# Side-chain substitutions in a nanobody against a BON domain-containing protein

The target was a BON domain-containing protein from *Geodermatophilus obscurus*, possibly represented by a single domain. The site comprised one face of a helix, a neighbouring strand and the loop joining them.

Target sequence: MSEMSTDRSPELGQYEIRLEGRLHSRWAAWFDGMSLTNESDGTTVLSGPVVDQAALHGLLQKVRDAGLPLISVAQVDPPRPMCPAPSLADPSTHTGRST

Starting nanobody (VHH) sequence: EVQLVESGGGLVQPGGSLRLSCTTSTSMSNVFEMGWYRQAPGKQRELVASIISDGRTKYADSMKGRFTISRDNARNTVFLEMNNLTTEDTAVYYCNAFVQLTPYYYKSYWGQGTQVTVSS

Here is the predicted structure of the unmutated complex.
Amino acid sequence: MSEMSTDRSPELGQYEIRLEGRLHSRWAAWFDGMSLTNESDGTTVLSGPVVDQAALHGLLQKVRDAGLPLISVAQVDPPRPMCPAPSLADPSTHTGRST
Amino acid sequence: EVQLVESGGGLVQPGGSLRLSCTTSTSMSNVFEMGWYRQAPGKQRELVASIISDGRTKYADSMKGRFTISRDNARNTVFLEMNNLTTEDTAVYYCNAFVQLTPYYYKSYWGQGTQVTVSS
């Protein structure tokens, strides 16, 4: 029995931002909270959590400063909804995923 | 599928001017960033100019003062005014739009390219 509404802010989940071309690893510090990977196909991928739409747009503005063409942004691990009160019979499973 | 239609390329003498246009099939309210890249033979594609949804622009250093990007949201169109062209501006110019398709998904779209040739 949950007696309280959730206090958590909504999160958008995990995101991948793909850039055409290679980006020097020194840019990784510019993107706090994101992992930077140069792919073998000549693209760069930034991966990590994004908390809301304003954070996503701010991140995209930082990414354009890197000077490489943006290929795509996609959510790859959407946030899970807050589960109801936990059950001892079902302790590890959470339902209600959405995208 | 978002489509981009480019126009305005062609042959021009050094010192001349051209205006490129690119019209998108989606509303500009869905476009995060739109602009122009170019590619000369044997070279990598490079940014020329772009404009984001809030109106801020970006230009490659070599284009400063010669090129101007602008947009007409009512026509879903972005323009590139190119002045004082030199033979080093000869390239295929590609329109690019980075479009928000859902709150969670953005995708880049490219035009087919338009040739700009600067030759005496």

All structures and effects described here were predicted, and none was measured. Residues are numbered sequentially along each chain, without an antibody scheme.

In the starting model, the binder's CDR1 and CDR2 met the target helix around R64, while CDR3 paired with the target strand from I71 to Q75. Each trial altered the parent, meaning the best design up to that point. Substituted residues always belong to the binder.

## Trial 1: K58→D and Y106→W

K58 lay against target R64 and hydrogen-bonded to its backbone, while Y106 touched target L56, L60 and V73. The predicted consequence for complex formation was a large loss. No reliable pose emerged, so the charge reversal and the larger ring could not be assessed separately.

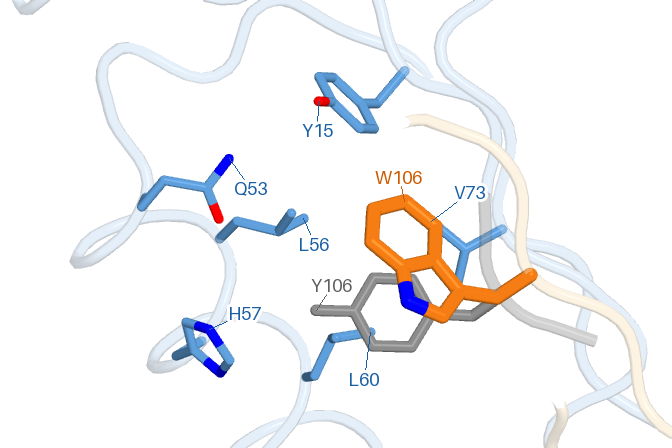
Y106→W near target L56, L60 and V73, with the old side chain gray, the new one orange and target residues blue. These views use one predicted model apiece and draw its polar contacts as dashes; a bond that most other predictions lack is treated as absent in the text.

## Trial 2: F98→H

F98 rested on target L60, L70, S72 and V73. With histidine there, the modelled interaction suffered severely. The binder could not be placed with confidence, probably because a polar imidazole suited this largely hydrophobic patch poorly.

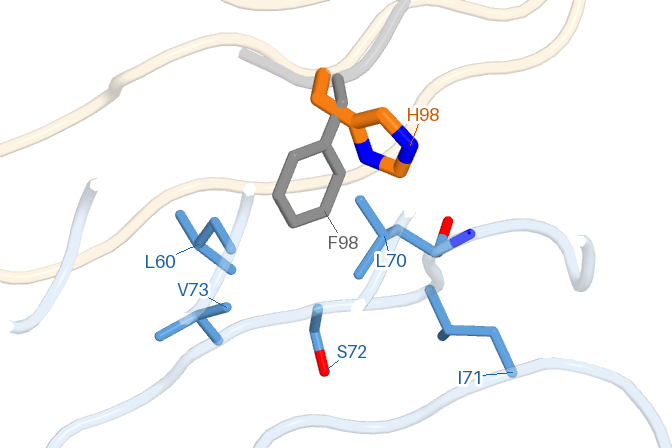
F98→H overlaid on the parent's pose, beside target L60, L70, S72 and V73.

## Trial 3: E33→Q and Y104→T

E33 formed a salt bridge with target R64, and Y104 lay against target Q75, their backbones hydrogen-bonded. Given both substitutions, predicted binding rose, and the variant became the parent.

Q33 hydrogen-bonded to target R64, and T104 preserved the contacts with target Q75. Binder Y106 gained a hydrogen bond to target Q53, while binder K58 lost its bond to the target backbone. A neutral amide apparently sufficed beside the arginine, and β-branched threonine may have suited the strand pairing, but neither effect was isolated.

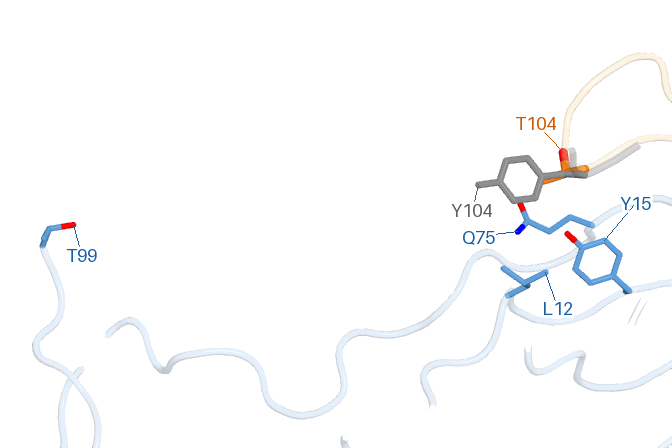
Y104→T near target L12, Y15 and Q75.

## Trial 4: I52→E and T104→Y

I52 leaned on target R64, and T104 paired with target Q75. The computed result for complex formation was a large loss. E52 made a salt bridge with target R64 and Y104 kept the pairing, but binder Y106 lost its bond to target Q53. The new ion pair may not have repaid the cost of desolvating a carboxylate, although the restored tyrosine could also have contributed.

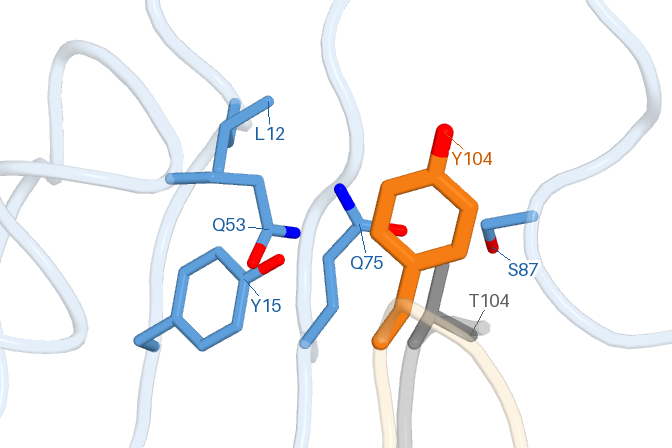
T104→Y near target Y15, Q53 and Q75, with the parent overlaid on the variant's pose.

## Trial 5: T104→H

T104 contacted target Q75. With histidine in its place, the predicted interaction was essentially unaffected, and the parent was retained. H104 kept the backbone pairing and added packing and a hydrogen bond with target Y15, while binder K58 lost contact with target R64. These changes may have cancelled out, or the backbone may matter most at this position.

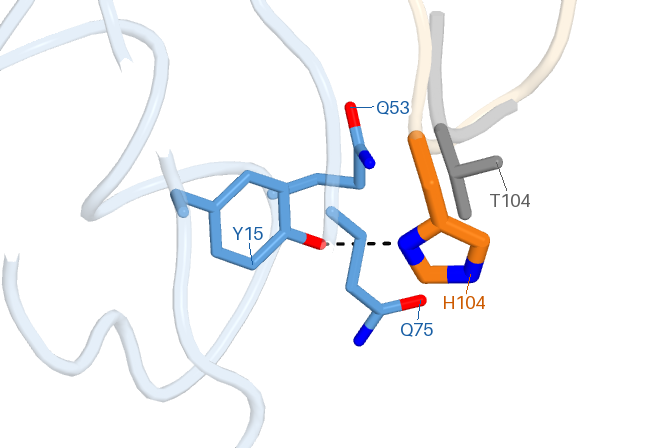
T104→H near target Y15, Q53 and Q75.

## Trial 6: T104→L and S108→A

T104 paired with target Q75. S108 paired with target I71 and also hydrogen-bonded to the backbone of target L70. With the two substitutions, predicted binding dropped sharply, leaving no dependable pose. Both hydroxyl groups were gone, but leucine and alanine can still pair through their backbones, so the contacts did not explain so large a loss.

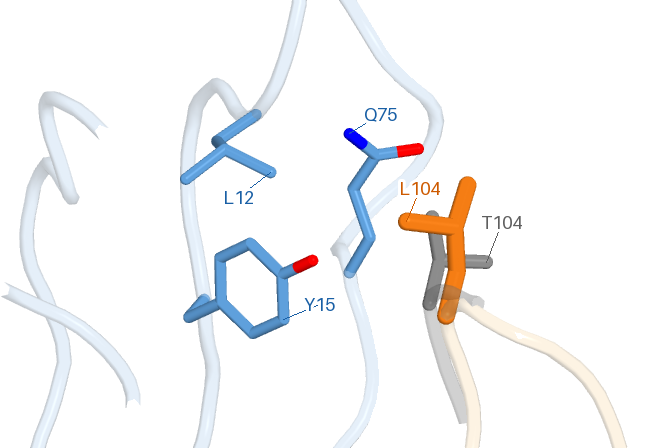
T104→L near target L12, Y15 and Q75.

## Trial 7: F32→Y and K107→Y

F32 sat against target H57 and L60, whereas K107 only grazed target I71 and S72. For complex formation, the two tyrosines meant a large predicted loss. The binding geometry was uncertain. A hydroxyl beside target L60 or the loss of the lysine's charge could have been responsible.

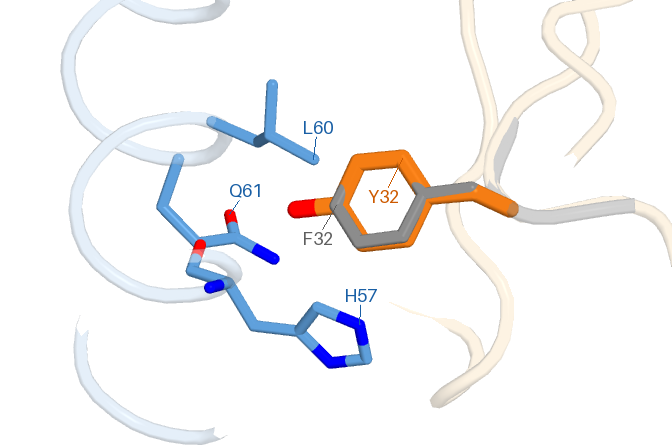
F32→Y overlaid on the parent's pose, beside target H57, L60 and Q61.

## Trial 8: F98→W and Y106→W

F98 covered the patch around target L70. Y106 touched target L56 and V73 and hydrogen-bonded to target Q53 and H57. The modelled interaction suffered greatly, and no convincing pose was found. Two indoles may have crowded this surface, and tryptophan also lacks tyrosine's hydroxyl.

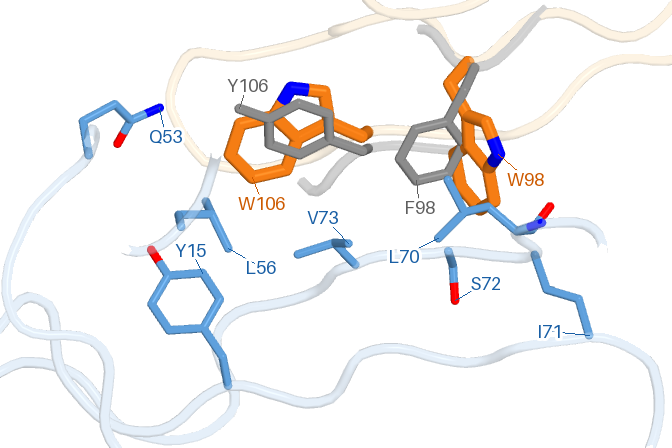
F98→W and Y106→W overlaid on the parent's pose, near target Q53, L56, L70 and V73.

## Trial 9: Q33→D and S108→D

Q33 hydrogen-bonded to target R64, and S108 to the backbone of target L70 and I71. Given two aspartates, expected binding dropped steeply. The model offered no trustworthy contacts. A carboxylate close to backbone carbonyls was a plausible liability at position 108, although its share of the loss was unknown.

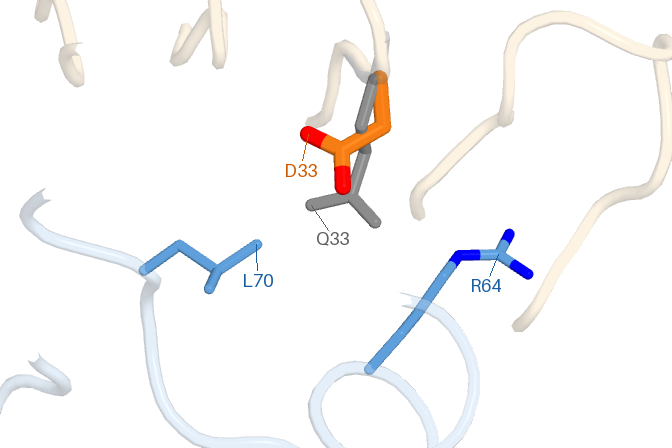
Q33→D overlaid on the parent's pose, near target R64 and L70.

## Trial 10: S50→K and K58→H

S50 hydrogen-bonded to target R64, and K58 lay across target R64 and D65. The computed consequence was a large loss in complex formation, with no well-defined pose. Lysine at position 50 may have crowded and repelled the arginine, while histidine at 58 would have removed most of a positive charge near the aspartate.

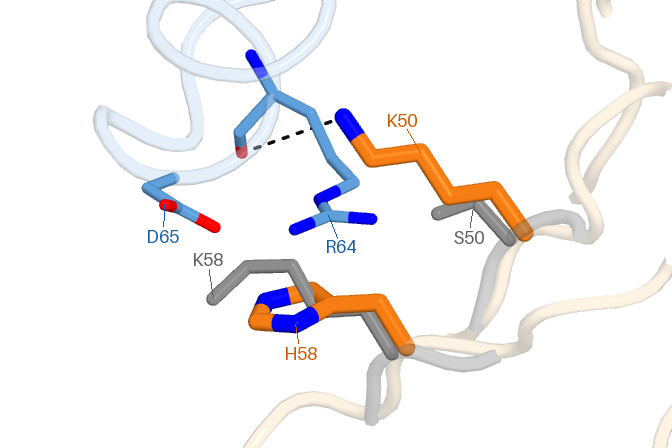
S50→K and K58→H beside target R64 and D65.

## Trial 11: I52→M and Y105→D

I52 touched target R64, and Y105 covered target A74. The predicted interaction suffered heavily. M52 reached target Q61 as well as R64, and D105 stayed on target A74 while bonding to the backbone of Q75. However, binder T104 lost its strand pairing, and binder Q33 and S50 each lost a hydrogen bond to target R64. The new contacts seemed to have come at the expense of established ones.

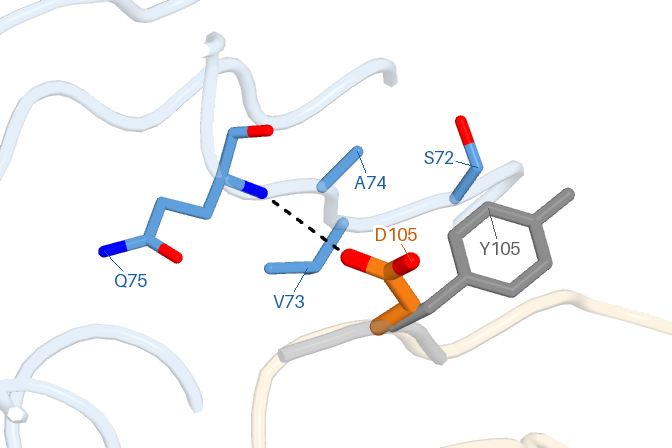
Y105→D beside target S72, V73, A74 and Q75.

## Trial 12: Y106→G and S108→N

Y106 spanned the target helix and strand, from Q53 to V73, and S108 sat against target I71. With these substitutions, modelled binding fell far below the parent's, and the pose was unresolved. Glycine removed the bridging ring and probably loosened CDR3, while asparagine may have been too large for its position.

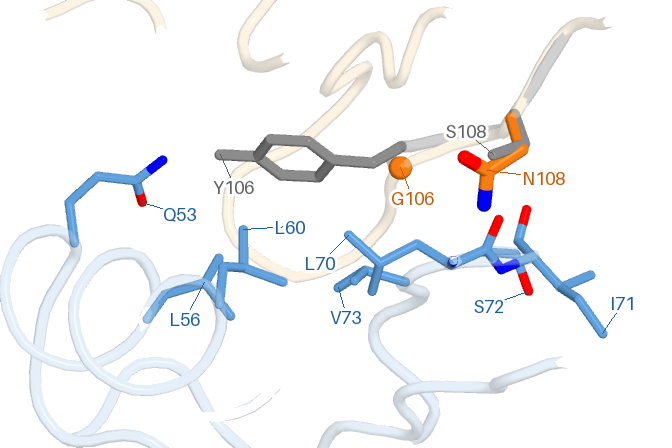
Y106→G and S108→N overlaid on the parent's pose, near target L56, L60, I71 and V73.

## Trial 13: F98→L and S108→G

F98 contacted target L60, L70, S72 and V73, while S108 engaged target L70 and I71. The predicted consequence for complex formation was a gain, and both substitutions were carried forward.

L98 touched only target L70, and G108 kept only the backbone pairing with target I71. Binder Q33 and S50 each lost a hydrogen bond to target R64. These sparser contacts did not explain the gain, though smaller side chains may have let CDR3 settle with less strain.

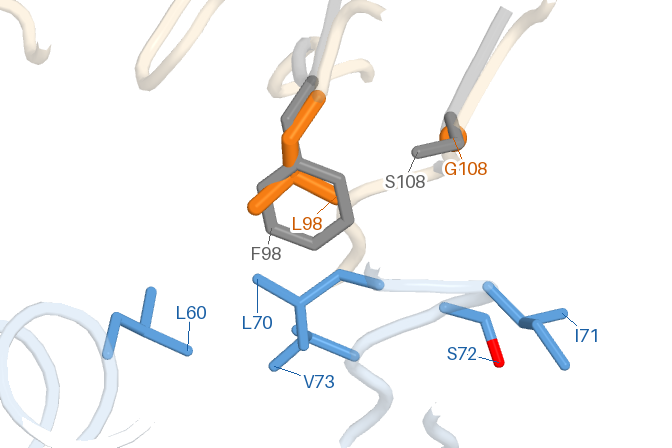
F98→L and S108→G near target L60, L70, I71 and V73.

## Trial 14: R56→P

R56 hydrogen-bonded to target Q61. With proline there, the modelled interaction benefited, and this variant became the parent.

P56 rested on target Q61 and bonded through its backbone to target R64. Binder S50 also gained a backbone hydrogen bond to that arginine, while binder Y106 lost contact with target L60. Proline restricts backbone motion and may have held CDR2 in a shape that presented its carbonyls to the arginine.

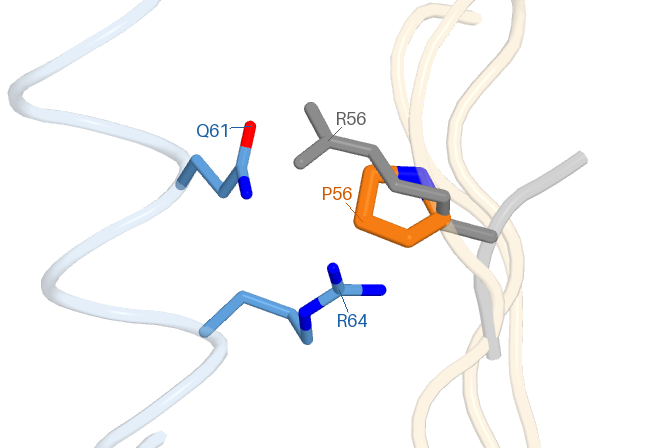
R56→P beside target Q61 and R64.

## Trial 15: I52→E

I52 now lay against both target Q61 and R64. Given glutamate as the only change, predicted binding dropped sharply, and no pose could be assigned with confidence. Together with trial 4, this suggested that nonpolar packing served this position better than a charge complementary to the arginine.

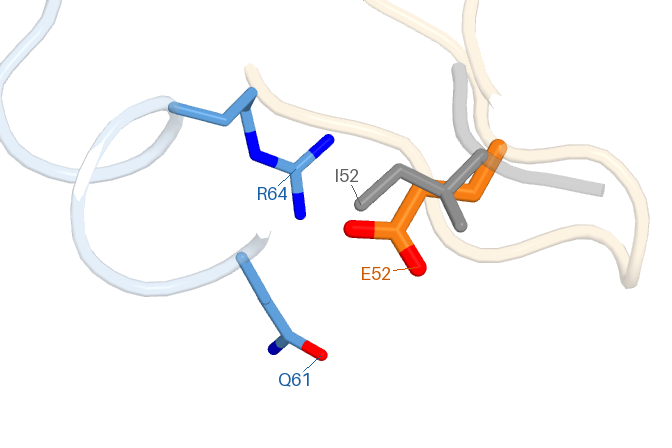
I52→E overlaid on the parent's pose, beside target Q61 and R64.

## Trial 16: Q33→D and P56→R

Q33 touched target R64, and P56 engaged target Q61 and R64. The expected effect on complex formation was a loss. D33 lay against the arginine without forming a salt bridge, and R56 scarcely reached target Q61. Binder Y106 regained target L60, but the S50 backbone bond and K58 packing that the binder had made with target R64 disappeared. This was consistent with proline organising CDR2, although the aspartate may have contributed.

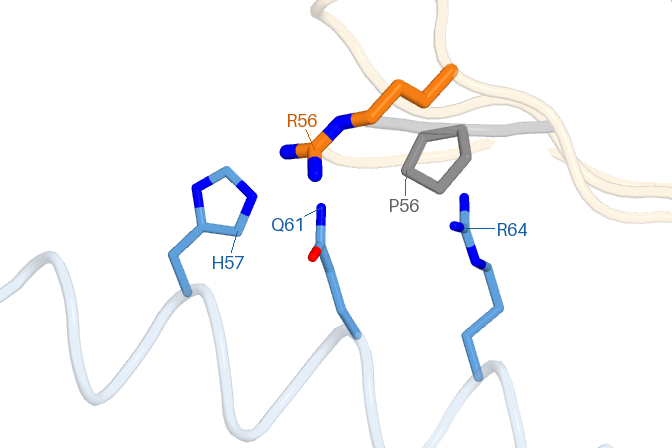
P56→R near target H57, Q61 and R64.

## Trial 17: F32→Y and Y106→R

F32 contacted target H57 and L60, and Y106 engaged target Q53, L56, H57 and V73. The computed interaction suffered severely, with no credible pose. Both substitutions brought more polar groups to a partly hydrophobic surface, which may have been costly, but neither was tested alone.

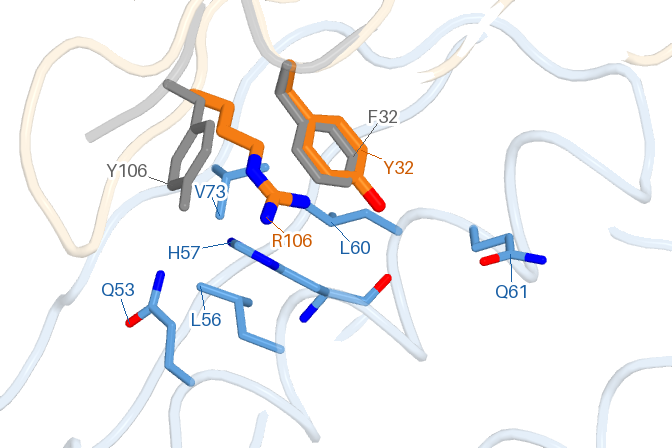
F32→Y and Y106→R overlaid on the parent's pose, near target L56, H57, L60 and V73.

## Trial 18: L98→F and G108→A

L98 touched target L70, and G108 paired with target I71. Given the larger side chains, predicted binding dropped. F98 recovered its broad contacts and A108 pressed against target I71, while binder T104 and Y106 gained packing on target Y15 and L60. However, binder L47, S50 and I52 lost their packing on target G67, R64 and Q61, respectively. Extra bulk beneath CDR3 may have tilted the CDR2 side away from the target.

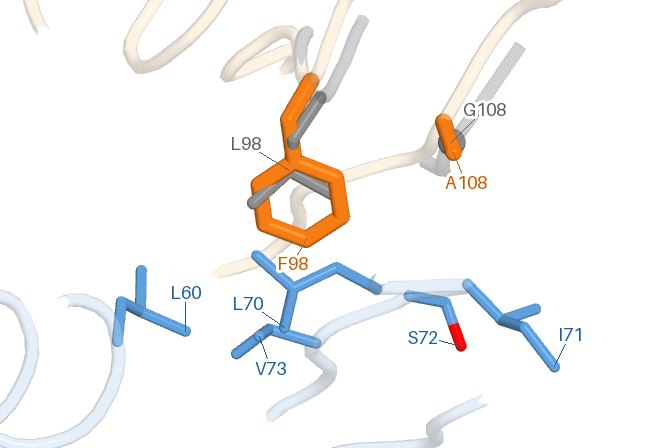
L98→F and G108→A near target L60, L70, I71 and V73.

## The resulting design

The best design came from trial 14 and carried E33→Q, R56→P, F98→L, Y104→T and S108→G. Its predicted binding was far better than that of the starting nanobody, and its interface was modelled with confidence.

Final sequence: EVQLVESGGGLVQPGGSLRLSCTTSTSMSNVFQMGWYRQAPGKQRELVASIISDGPTKYADSMKGRFTISRDNARNTVFLEMNNLTTEDTAVYYCNALVQLTPTYYKGYWGQGTQVTVSS

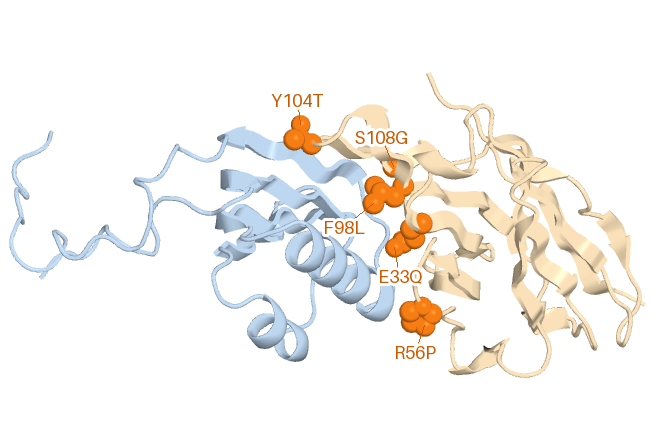
The whole final complex, with the target pale blue, the binder pale orange and side chains that differ from the start as orange spheres.

## What the target wants from a binder

Along the target strand, the predictions favored backbone pairing of binder positions 104, 106 and 108 with target Q75, V73 and I71. Threonine and histidine served about equally at 104. Leucine at 98 with glycine at 108 outperformed bulkier pairs that made more contacts. Binder Y106 linked strand to helix, and every variant replacing it fared much worse, though each carried a second substitution.

Along the helix, the predictions favored surrounding target R64 with packing and backbone hydrogen bonds: neutral glutamine at binder position 33, small serine at 50, nonpolar isoleucine at 52, rigid proline at 56 and lysine at 58. Binder F32 remained against target H57 and L60. Framework contacts, from Y37 and W110 to target P69 and from R45 to target E20, persisted but were not tested.

The clearest choices to avoid were histidine at 98 and glutamate at 52, each of which caused a large predicted loss alone. Every variant that introduced an acidic residue or a tryptophan also lost ground, mostly in paired substitutions. Overall, the predictions favored compact nonpolar packing and intact backbone hydrogen bonds over additional salt bridges or bulk.